Interviewer: What is the target, and where is its site?

Designer: It is a DUF4351 domain-containing protein from Actinomycetes, possibly just one domain. The site is mostly helical, mixing acidic residues, arginines and hydrophobic side chains.

Interviewer: The target sequence is: MSVDLSFFRSETSQRLRAEGRAEGRAEDVLLILDTRGIEVPDAARERIASCTDLDELRTWLTRAVTATTADDLFTEPEA

The starting antibody Fv is: VH: EVQLQESGPSLVKPSQTLSLTCSVTGVSATSDVWNWIRKFPGNKFEYMGYIFYTGTASYNPSLKSRISFTRDTSKNQFYLKLNSVTTEDTATYYCAIDHRLIWGAGTTVTVSS VL: DVVMTQSPVSLPVSLGDQASISCRSSQSLYRPLLGILLHWFLQKPGQSPKLLIYKVSERASGVPDRFSGSGSGTDFTFKISRVEAEDLGVYFCFQRNGADSTFGGGTKLEIK

Modelled complex:
Amino acid sequence: MSVDLSFFRSETSQRLRAEGRAEGRAEDVLLILDTRGIEVPDAARERIASCTDLDELRTWLTRAVTATTADDLFTEPEA
Amino acid sequence: EVQLQESGPSLVKPSQTLSLTCSVTGVSATSDVWNWIRKFPGNKFEYMGYIFYTGTASYNPSLKSRISFTRDTSKNQFYLKLNSVTTEDTATYYCAIDHRLIWGAGTTVTVSS
Amino acid sequence: DVVMTQSPVSLPVSLGDQASISCRSSQSLYRPLLGILLHWFLQKPGQSPKLLIYKVSERASGVPDRFSGSGSGTDFTFKISRVEAEDLGVYFCFQRNGADSTFGGGTKLEIK
């Protein structure tokens, strides 16, 4: 009686994809900042590069489009 | 499994607008970067540009005056429009997602009278 | 504009041989925030391109360890340690630089 390997592969693939997506989003944030010429201190770069929270990275990507400093990514904008 | 499929006309007349759709299945593309690439006769690839899942787009400067990308995240689709085509726009058009490019199947478009 | 120059244009090999493909950029690909976003793709006849190596040396998921990449600055190398029949196709290097991303001209791997 074979184990349903498709189930295991599906969960494992989704987990691996989620981890790779965080790395990709971090790269996207850094790409925008670099292209816009925003100075990014080492601490900020490391915080972005090591983040695994997809929602936080999405928020930072949105802010990176209009940021004037790296700290603007980490500060909640006024409503 | 992630799958991308390009669709649109296979033949477009010069001076018209080429419109292509990329449909993504197997993953939500609402959190990915979307790319368009084309391959000319003779195996030469040209990167056309990208659109972030936030809606921000950036285009190859050689195409910037003629090209636009849009998306519909509720349909998991994104779109290419290329205005004022000439026979030099004859190519196989690919969409791709992710910053490392996961390519679609490609669709061949011929620009001819 | 970064020009990517691949050599050779055509690479005939026997099965089991080592293959080596060069990609040279017209300027350094190093970016302080991102490192080097240099990738290698294979397009087999009748198929869409597949990623083999990303960020110079990282193998994509499911890619056999006979494929490897290396390099820095402007000089990059892709290697196959033992060519198999399924490796036939055209190999492309690609540098990602936003909308200024560019591809190499391709190297056709042919089995003698």
């Amino acid at each position: 009686m074979s184990v349903d390997l498709s189930f295991f592969r599906s969960e494992t693939s989704q987990r691996l994809r989620a981890e790779g997506r965080a790395e990709g989003r971090a790269e996207d944030v850094l790409l925008i900042l670099d292209t816009r010429g925003i100075e990014v201190p080492d601490a900020a770069r490391e915080r972005i590069a090591s983040c695994t929270d997809l929602d936080e990275l999405r928020t930072w990507l949105t802010r990176a489009v209009t940021a004037t400093t790296a700290d603007d990514l980490f500060t909640e904008p006024e409503a | 499994e992630v799958q991308l499929q390009e669709s649109g006309p296979s033949l477009v007349k010069p001076s018209q607008t080429l419109s292509l759709t990329c449909s993504v299945t197997g993953v939500s593309a609402t959190s990915d970067v979307w790319n368009w690439i084309r391959k000319f006769p003779g195996n030469k690839f040209e990167y056309m540009g990208y659109i972030f899942y936030t809606g921000t787009a950036s285009y190859n400067p050689s195409l910037k005056s003629r090209i636009s990308f849009t998306r519909d995240t509720s349909k998991n689709q994104f779109y290419l429009k290329l205005n004022s085509v000439t026979t030099e726009d004859t190519a196989t058009y690919y969409c791709a997602i992710d910053h490392r490019l996961i390519w679609g199947a490609g669709t061949t478009v011929t620009v001819s009278s | 504009d970064v020009v990517m120059t691949q050599s050779p244009v055509s690479l005939p090999v026997s099965l089991g041989d080592q293959a080596s493909i060069s990609c040279r950029s017209s300027q350094s690909l190093y970016r302080p925030l991102l490192g080097i976003l240099l990738h290698w793709f294979l397009q087999k006849p009748g198929q869409s391109p597949k990623l083999l190596i990303y960020k110079v040396s990282e193998r994509a998921s499911g890619v056999p360890d006979r494929f490897s990449g290396s390099g820095s600055g402007t000089d990059f190398t892709f290697k196959i340690s033992r060519v198999e029949a399924e490796d036939l196709g055209v190999y492309f290097c690609f540098q990602r630089n936003g909308a200024d991303s560019t591809f190499g001209g391709g190297t056709k791997l042919e089995i003698k």

How should I read the results?

Designer: Structures and binding changes alike are computed predictions, not measurements. Each variant is compared with the reference, the best design so far. Numbering is sequential along each chain.

Interviewer: Heavy-chain Arg100 forms salt bridges with target Glu23 and Glu27; light-chain Leu34 rests against target Glu27, Leu30 and Leu31. Does heavy-chain R100G with light-chain L34V improve binding?

Designer: No, a predicted regression, with no reliable pose. Lost charge and reduced packing could both contribute.

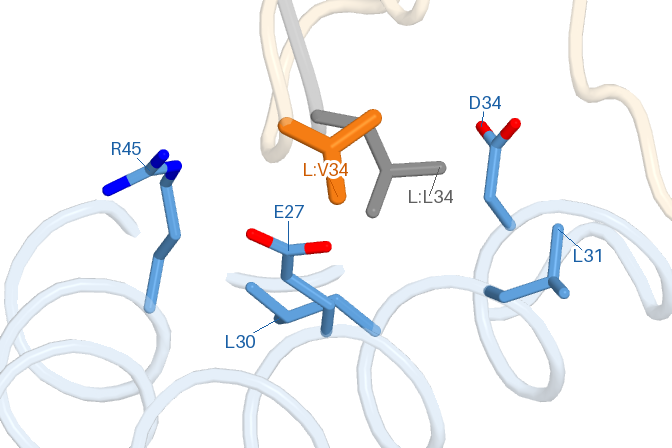
Light-chain L34V overlaid on the earlier pose near target Glu27, Leu30 and Leu31, with the old side chain gray, the new orange and target residues blue. The close-ups each come from a single predicted structure, whose polar contacts are dashed; the discussion ignores those that don't recur across predictions.

Interviewer: Heavy-chain His99 touches target Gly24 and hydrogen-bonds to Glu27, beside those salt bridges. Heavy-chain H99N with R100P: keep, cut, or indifferent?

Designer: Cut; predicted binding worsens. The placement is uncertain, but proline removes a charge and may distort the loop.

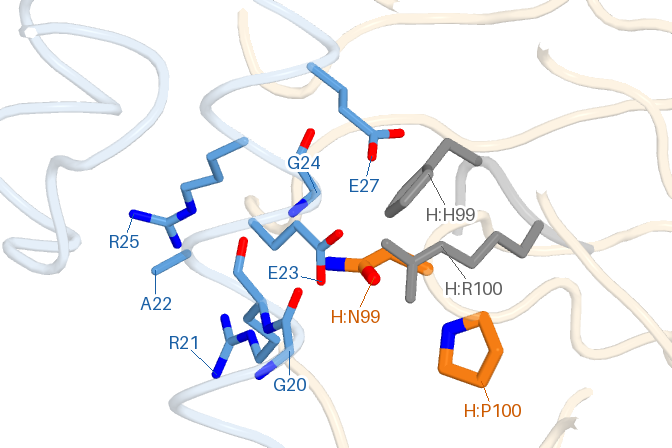
Heavy-chain H99N and R100P overlaid on the earlier pose, near target Glu23, Gly24 and Glu27.

Interviewer: Heavy-chain Phe52 contacts target Asp28 and Ile32; light-chain Leu33 contacts target Asp34, Val40 and Arg45. Could heavy-chain F52V with light-chain L33Y cost some grip?

Designer: Yes, the modelled grip loosens. Tyrosine may crowd leucine's niche, though no dependable pose shows this.

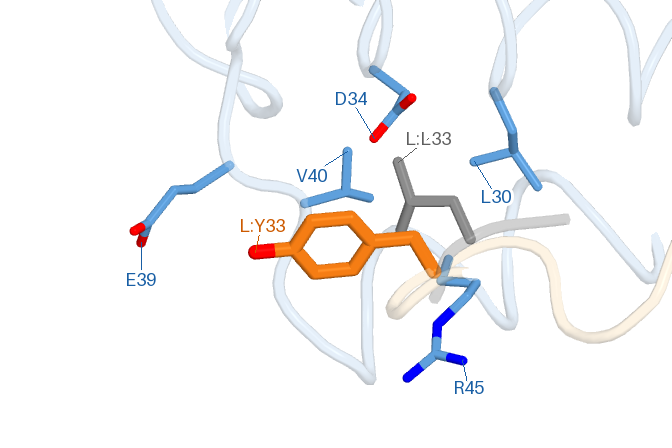
Light-chain L33Y near target Asp34, Val40 and Arg45.

Interviewer: Heavy-chain Tyr53 lies against target Arg58 and Leu61, and light-chain Leu34 against target Leu30 and Leu31. Is heavy-chain Y53K with light-chain L34Y better, worse, or the same?

Designer: Worse, by prediction, and the pose is unresolved. Lysine might be repelled by target Arg58.

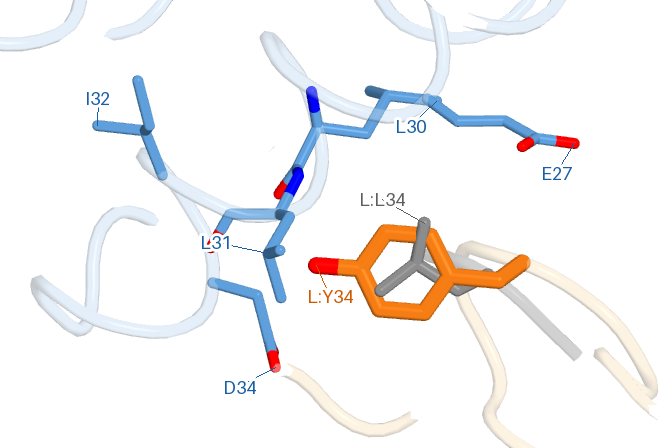
Light-chain L34Y near target Glu27, Leu30 and Leu31.

Interviewer: Is the binder improved by heavy-chain Y53G and R100N, replacing that same ring and the glutamate-pairing arginine?

Designer: It appears not; predicted binding worsens. No clear pose emerges, plausibly because packing and charge pairing go together.

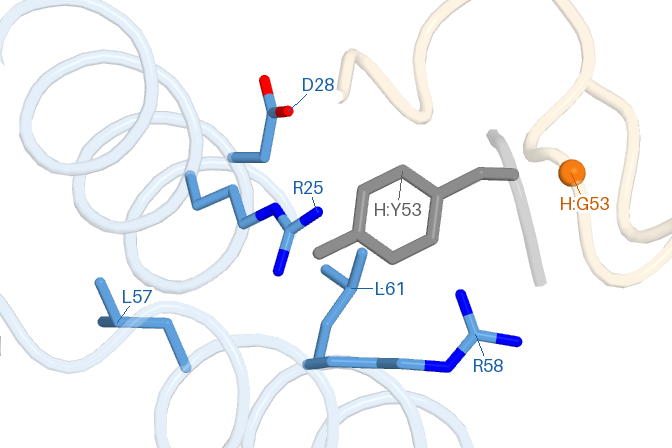
Heavy-chain Y53G overlaid on the earlier pose, near target Arg58 and Leu61.

Interviewer: Heavy-chain Ser31 has no consistent contact, while heavy-chain Phe52 meets target Asp28 and Ile32. What's the likely effect of heavy-chain S31P with F52V?

Designer: A large predicted gain, so both enter the reference. The binder shifts: the proline grazes target Arg58, the valine meets target Leu61, and heavy-chain Thr54 and Thr56 reach target Thr62 and Val65. A stiffer loop and smaller side chain may allow better seating, but neither mutation earns the credit alone.

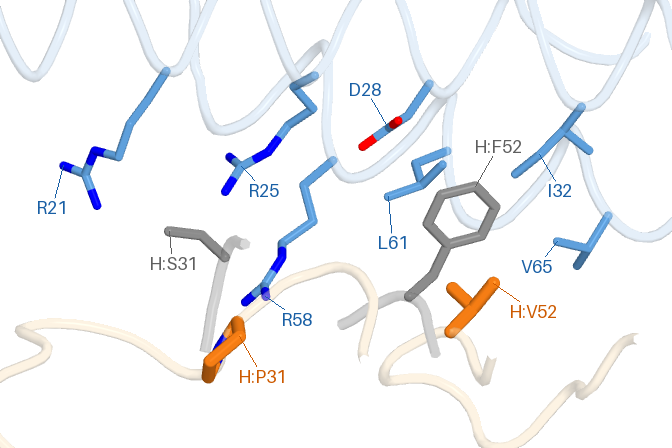
Heavy-chain S31P and F52V near target Asp28, Ile32, Arg58 and Leu61.

Interviewer: Heavy-chain Pro31 grazes target Arg58; light-chain Arg96 now pairs with target Glu27 and Asp28 and touches Leu31. Is heavy-chain P31Q with light-chain R96Q an improvement?

Designer: No, a large computed regression, without a trustworthy pose. Losing salt bridges or loop rigidity could explain it.

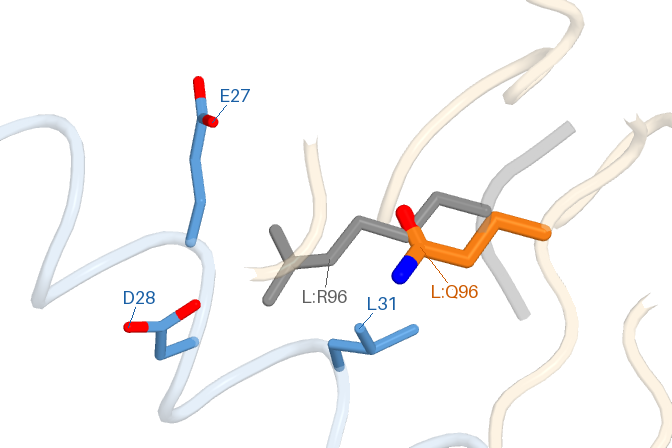
Light-chain R96Q near target Glu27, Asp28 and Leu31.

Interviewer: Heavy-chain Tyr53 now also hydrogen-bonds to target Thr62. Your call on heavy-chain Y53D with light-chain R96M, replacing that acid-pairing arginine?

Designer: Cut; predicted binding worsens sharply. In a shifted pose, aspartate pairs with target Arg58, but heavy-chain Thr30 and Asp32 lose their bonds to it. Methionine retains only target Leu31. One new salt bridge apparently cannot repay the losses.

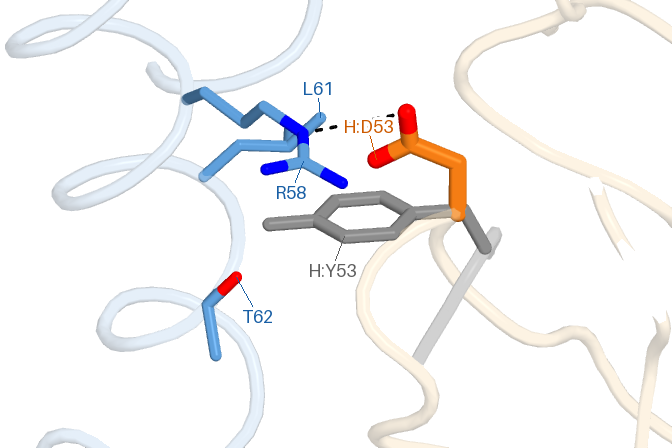
Heavy-chain Y53D near target Arg58, Leu61 and Thr62.

Interviewer: Heavy-chain Arg100 pairs with target Glu23 in this reference. Could R100N alone weaken the grip?

Designer: Yes, the modelled grip loosens greatly. Asparagine finds no lasting contact and the binder moves, suggesting that the long, positive side chain is an anchor.

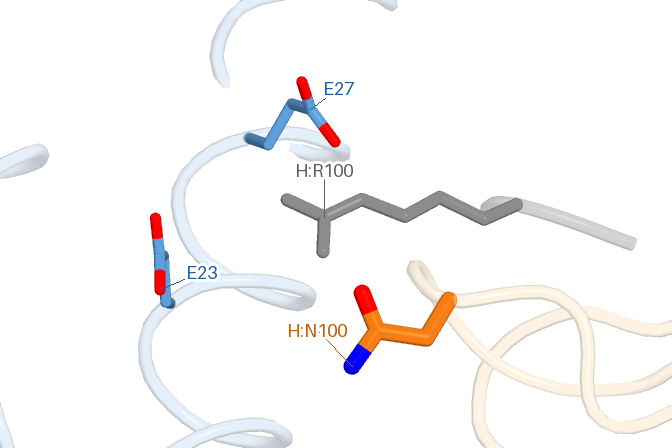
Heavy-chain R100N near target Glu23 and Glu27.

Interviewer: Light-chain Pro32 only brushes target Arg45. Is P32R better, worse, or the same as the reference?

Designer: Better, by prediction, and it carries forward. Arginine hydrogen-bonds to the target's Val40 backbone and forms a salt bridge with Asp42. Its reach and charge probably secure partners unavailable to proline.

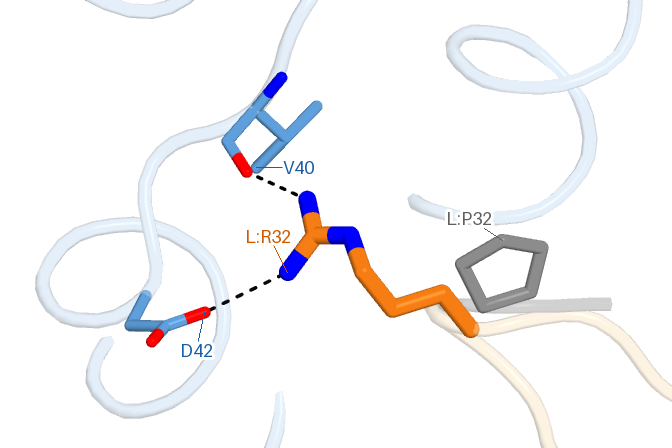
Light-chain P32R near target Val40 and Asp42.

Interviewer: Heavy-chain Pro31 still skims target Arg58, and light-chain Arg96 holds target Glu27 and Asp28. Does heavy-chain P31Y with light-chain R96K help?

Designer: It appears not; computed binding falls steeply. Tyrosine leans on target Arg58, which loses its hydrogen bond to heavy-chain Thr30. Lysine touches target Leu31 but makes neither salt bridge, so arginine's shape may matter alongside its charge.

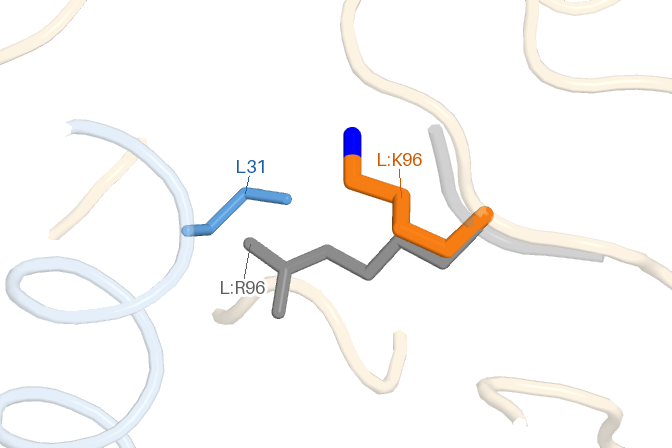
Light-chain R96K near target Leu31, with the old binder overlaid on the new pose.

Interviewer: What's the likely effect of heavy-chain P31Y with light-chain R32M, replacing the proline by target Arg58 and the arginine holding target Val40 and Asp42?

Designer: A large predicted loss, with no settled pose. Methionine cannot reproduce arginine's polar bonds, though tyrosine may share the blame.

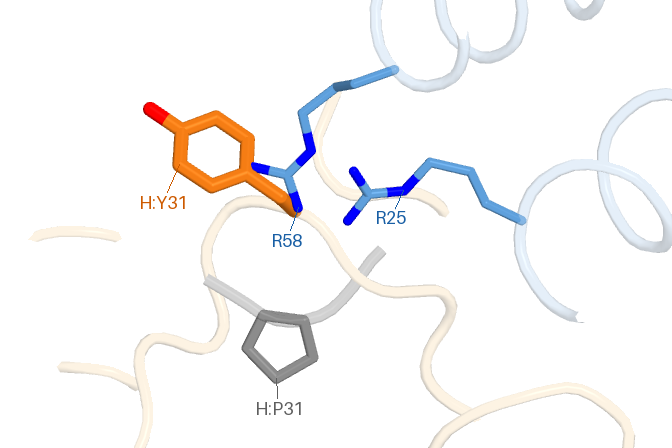
Heavy-chain P31Y overlaid on the earlier pose, near target Arg25 and Arg58.

Interviewer: Heavy-chain Tyr50 hardly reaches target Ile32; light-chain Leu34 contacts target Glu27, Leu30 and Leu31. Does heavy-chain Y50W with light-chain L34F improve binding?

Designer: Yes, a predicted improvement, and both join the reference. Tryptophan covers target Leu31 and Ile32, while phenylalanine meets target Leu31 and Asp34. The larger side chains probably bury this hydrophobic patch better, though their separate effects are unknown.

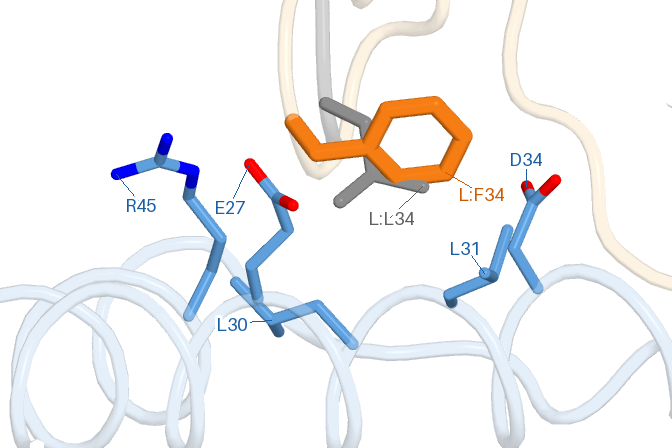
Light-chain L34F near target Leu30, Leu31 and Asp34.

Interviewer: Heavy-chain Tyr53 engages target Arg58, Leu61 and Thr62; light-chain Arg32 holds target Val40 and Asp42. Heavy-chain Y53L with light-chain R32V: keep, cut, or indifferent?

Designer: Cut; expected binding is far worse. The placement is unreliable, perhaps because neither new side chain can hydrogen-bond.

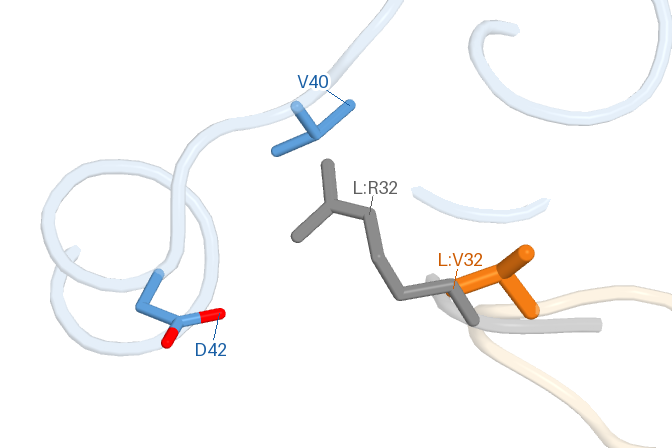
Light-chain R32V near target Val40 and Asp42.

Interviewer: Light-chain Arg31 pairs with target Asp34, and heavy-chain Pro31 brushes target Arg58. Could heavy-chain P31Y with light-chain R31Q cost some grip?

Designer: Yes, the predicted grip loosens. Tyrosine contacts target Arg25, Arg58 and Leu61, but glutamine has no stable partner. The pose shifts, separating heavy-chain Asp32 from target Arg25. Added packing seemingly fails to offset lost salt bridges.

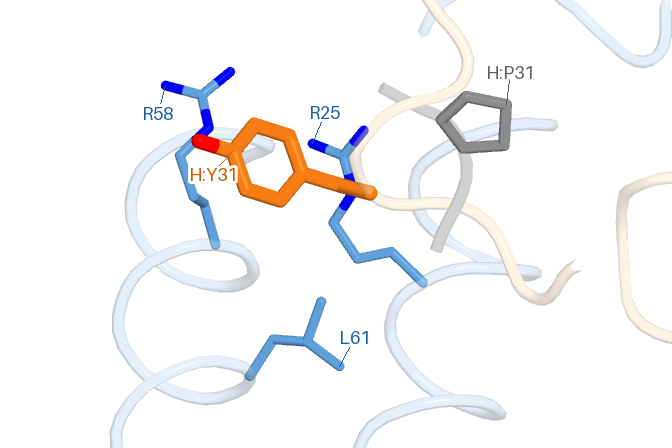
Heavy-chain P31Y near target Arg25, Arg58 and Leu61, with the old binder overlaid on the new pose.

Interviewer: Heavy-chain Thr30 makes a backbone hydrogen bond to target Arg58; light-chain Gly98 just reaches target Leu31. Is heavy-chain T30N with light-chain G98N better, worse, or the same?

Designer: Far worse, as modelled. The backbone bond survives and light-chain Asn98 meets target Thr35. Target Glu27 trades light-chain Arg96 for heavy-chain Arg100 and light-chain Lys55, while heavy-chain Val52 loses target Val65. These contacts don't readily explain so large a drop.

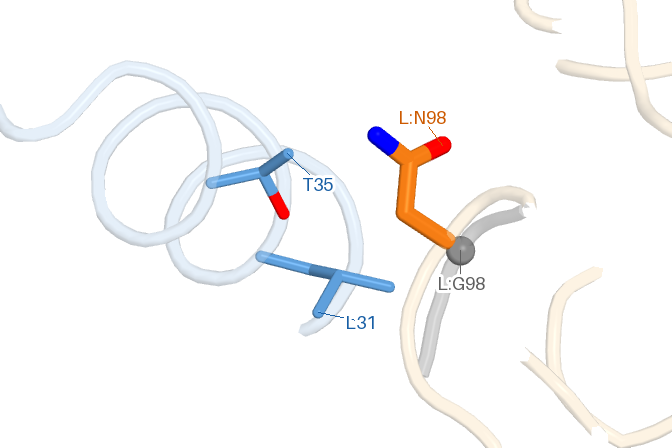
Light-chain G98N near target Leu31 and Thr35.

Interviewer: Which design is best overall?

Designer: The one carrying heavy-chain S31P, Y50W and F52V with light-chain P32R and L34F, predicted to bind far better than the start. Its sequence is: VH: EVQLQESGPSLVKPSQTLSLTCSVTGVSATPDVWNWIRKFPGNKFEYMGWIVYTGTASYNPSLKSRISFTRDTSKNQFYLKLNSVTTEDTATYYCAIDHRLIWGAGTTVTVSS VL: DVVMTQSPVSLPVSLGDQASISCRSSQSLYRRLFGILLHWFLQKPGQSPKLLIYKVSERASGVPDRFSGSGSGTDFTFKISRVEAEDLGVYFCFQRNGADSTFGGGTKLEIK

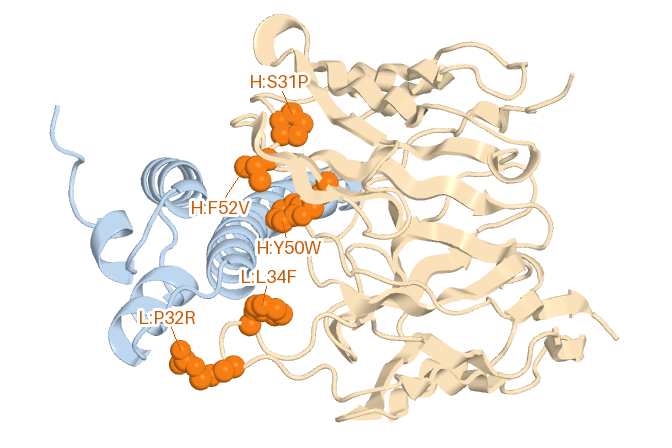
The final complex, with the target pale blue, the binder pale orange and side chains differing from the start as orange spheres.

Interviewer: What does this target want from a binder?

Designer: The predictions favor arginines facing its acids: heavy-chain Arg100 at target Glu23, light-chain Arg96 at target Glu27 and Asp28, light-chain Arg31 at target Asp34, and light-chain Arg32 at target Asp42. Only the first and last are supported by single mutations.

They also favor aromatic heavy-chain Trp50 and light-chain Phe34 around target Leu31, with light-chain Leu33 against target Val40. Near target Arg58 and Leu61, they prefer the heavy chain's rigid Pro31, compact Val52 and hydrogen-bonding Tyr53.

They disfavor neutralizing those arginines, substituting lysine at light-chain 96, removing the ring at heavy-chain 53, or enlarging heavy-chain Pro31, although most of these warnings come from paired mutations.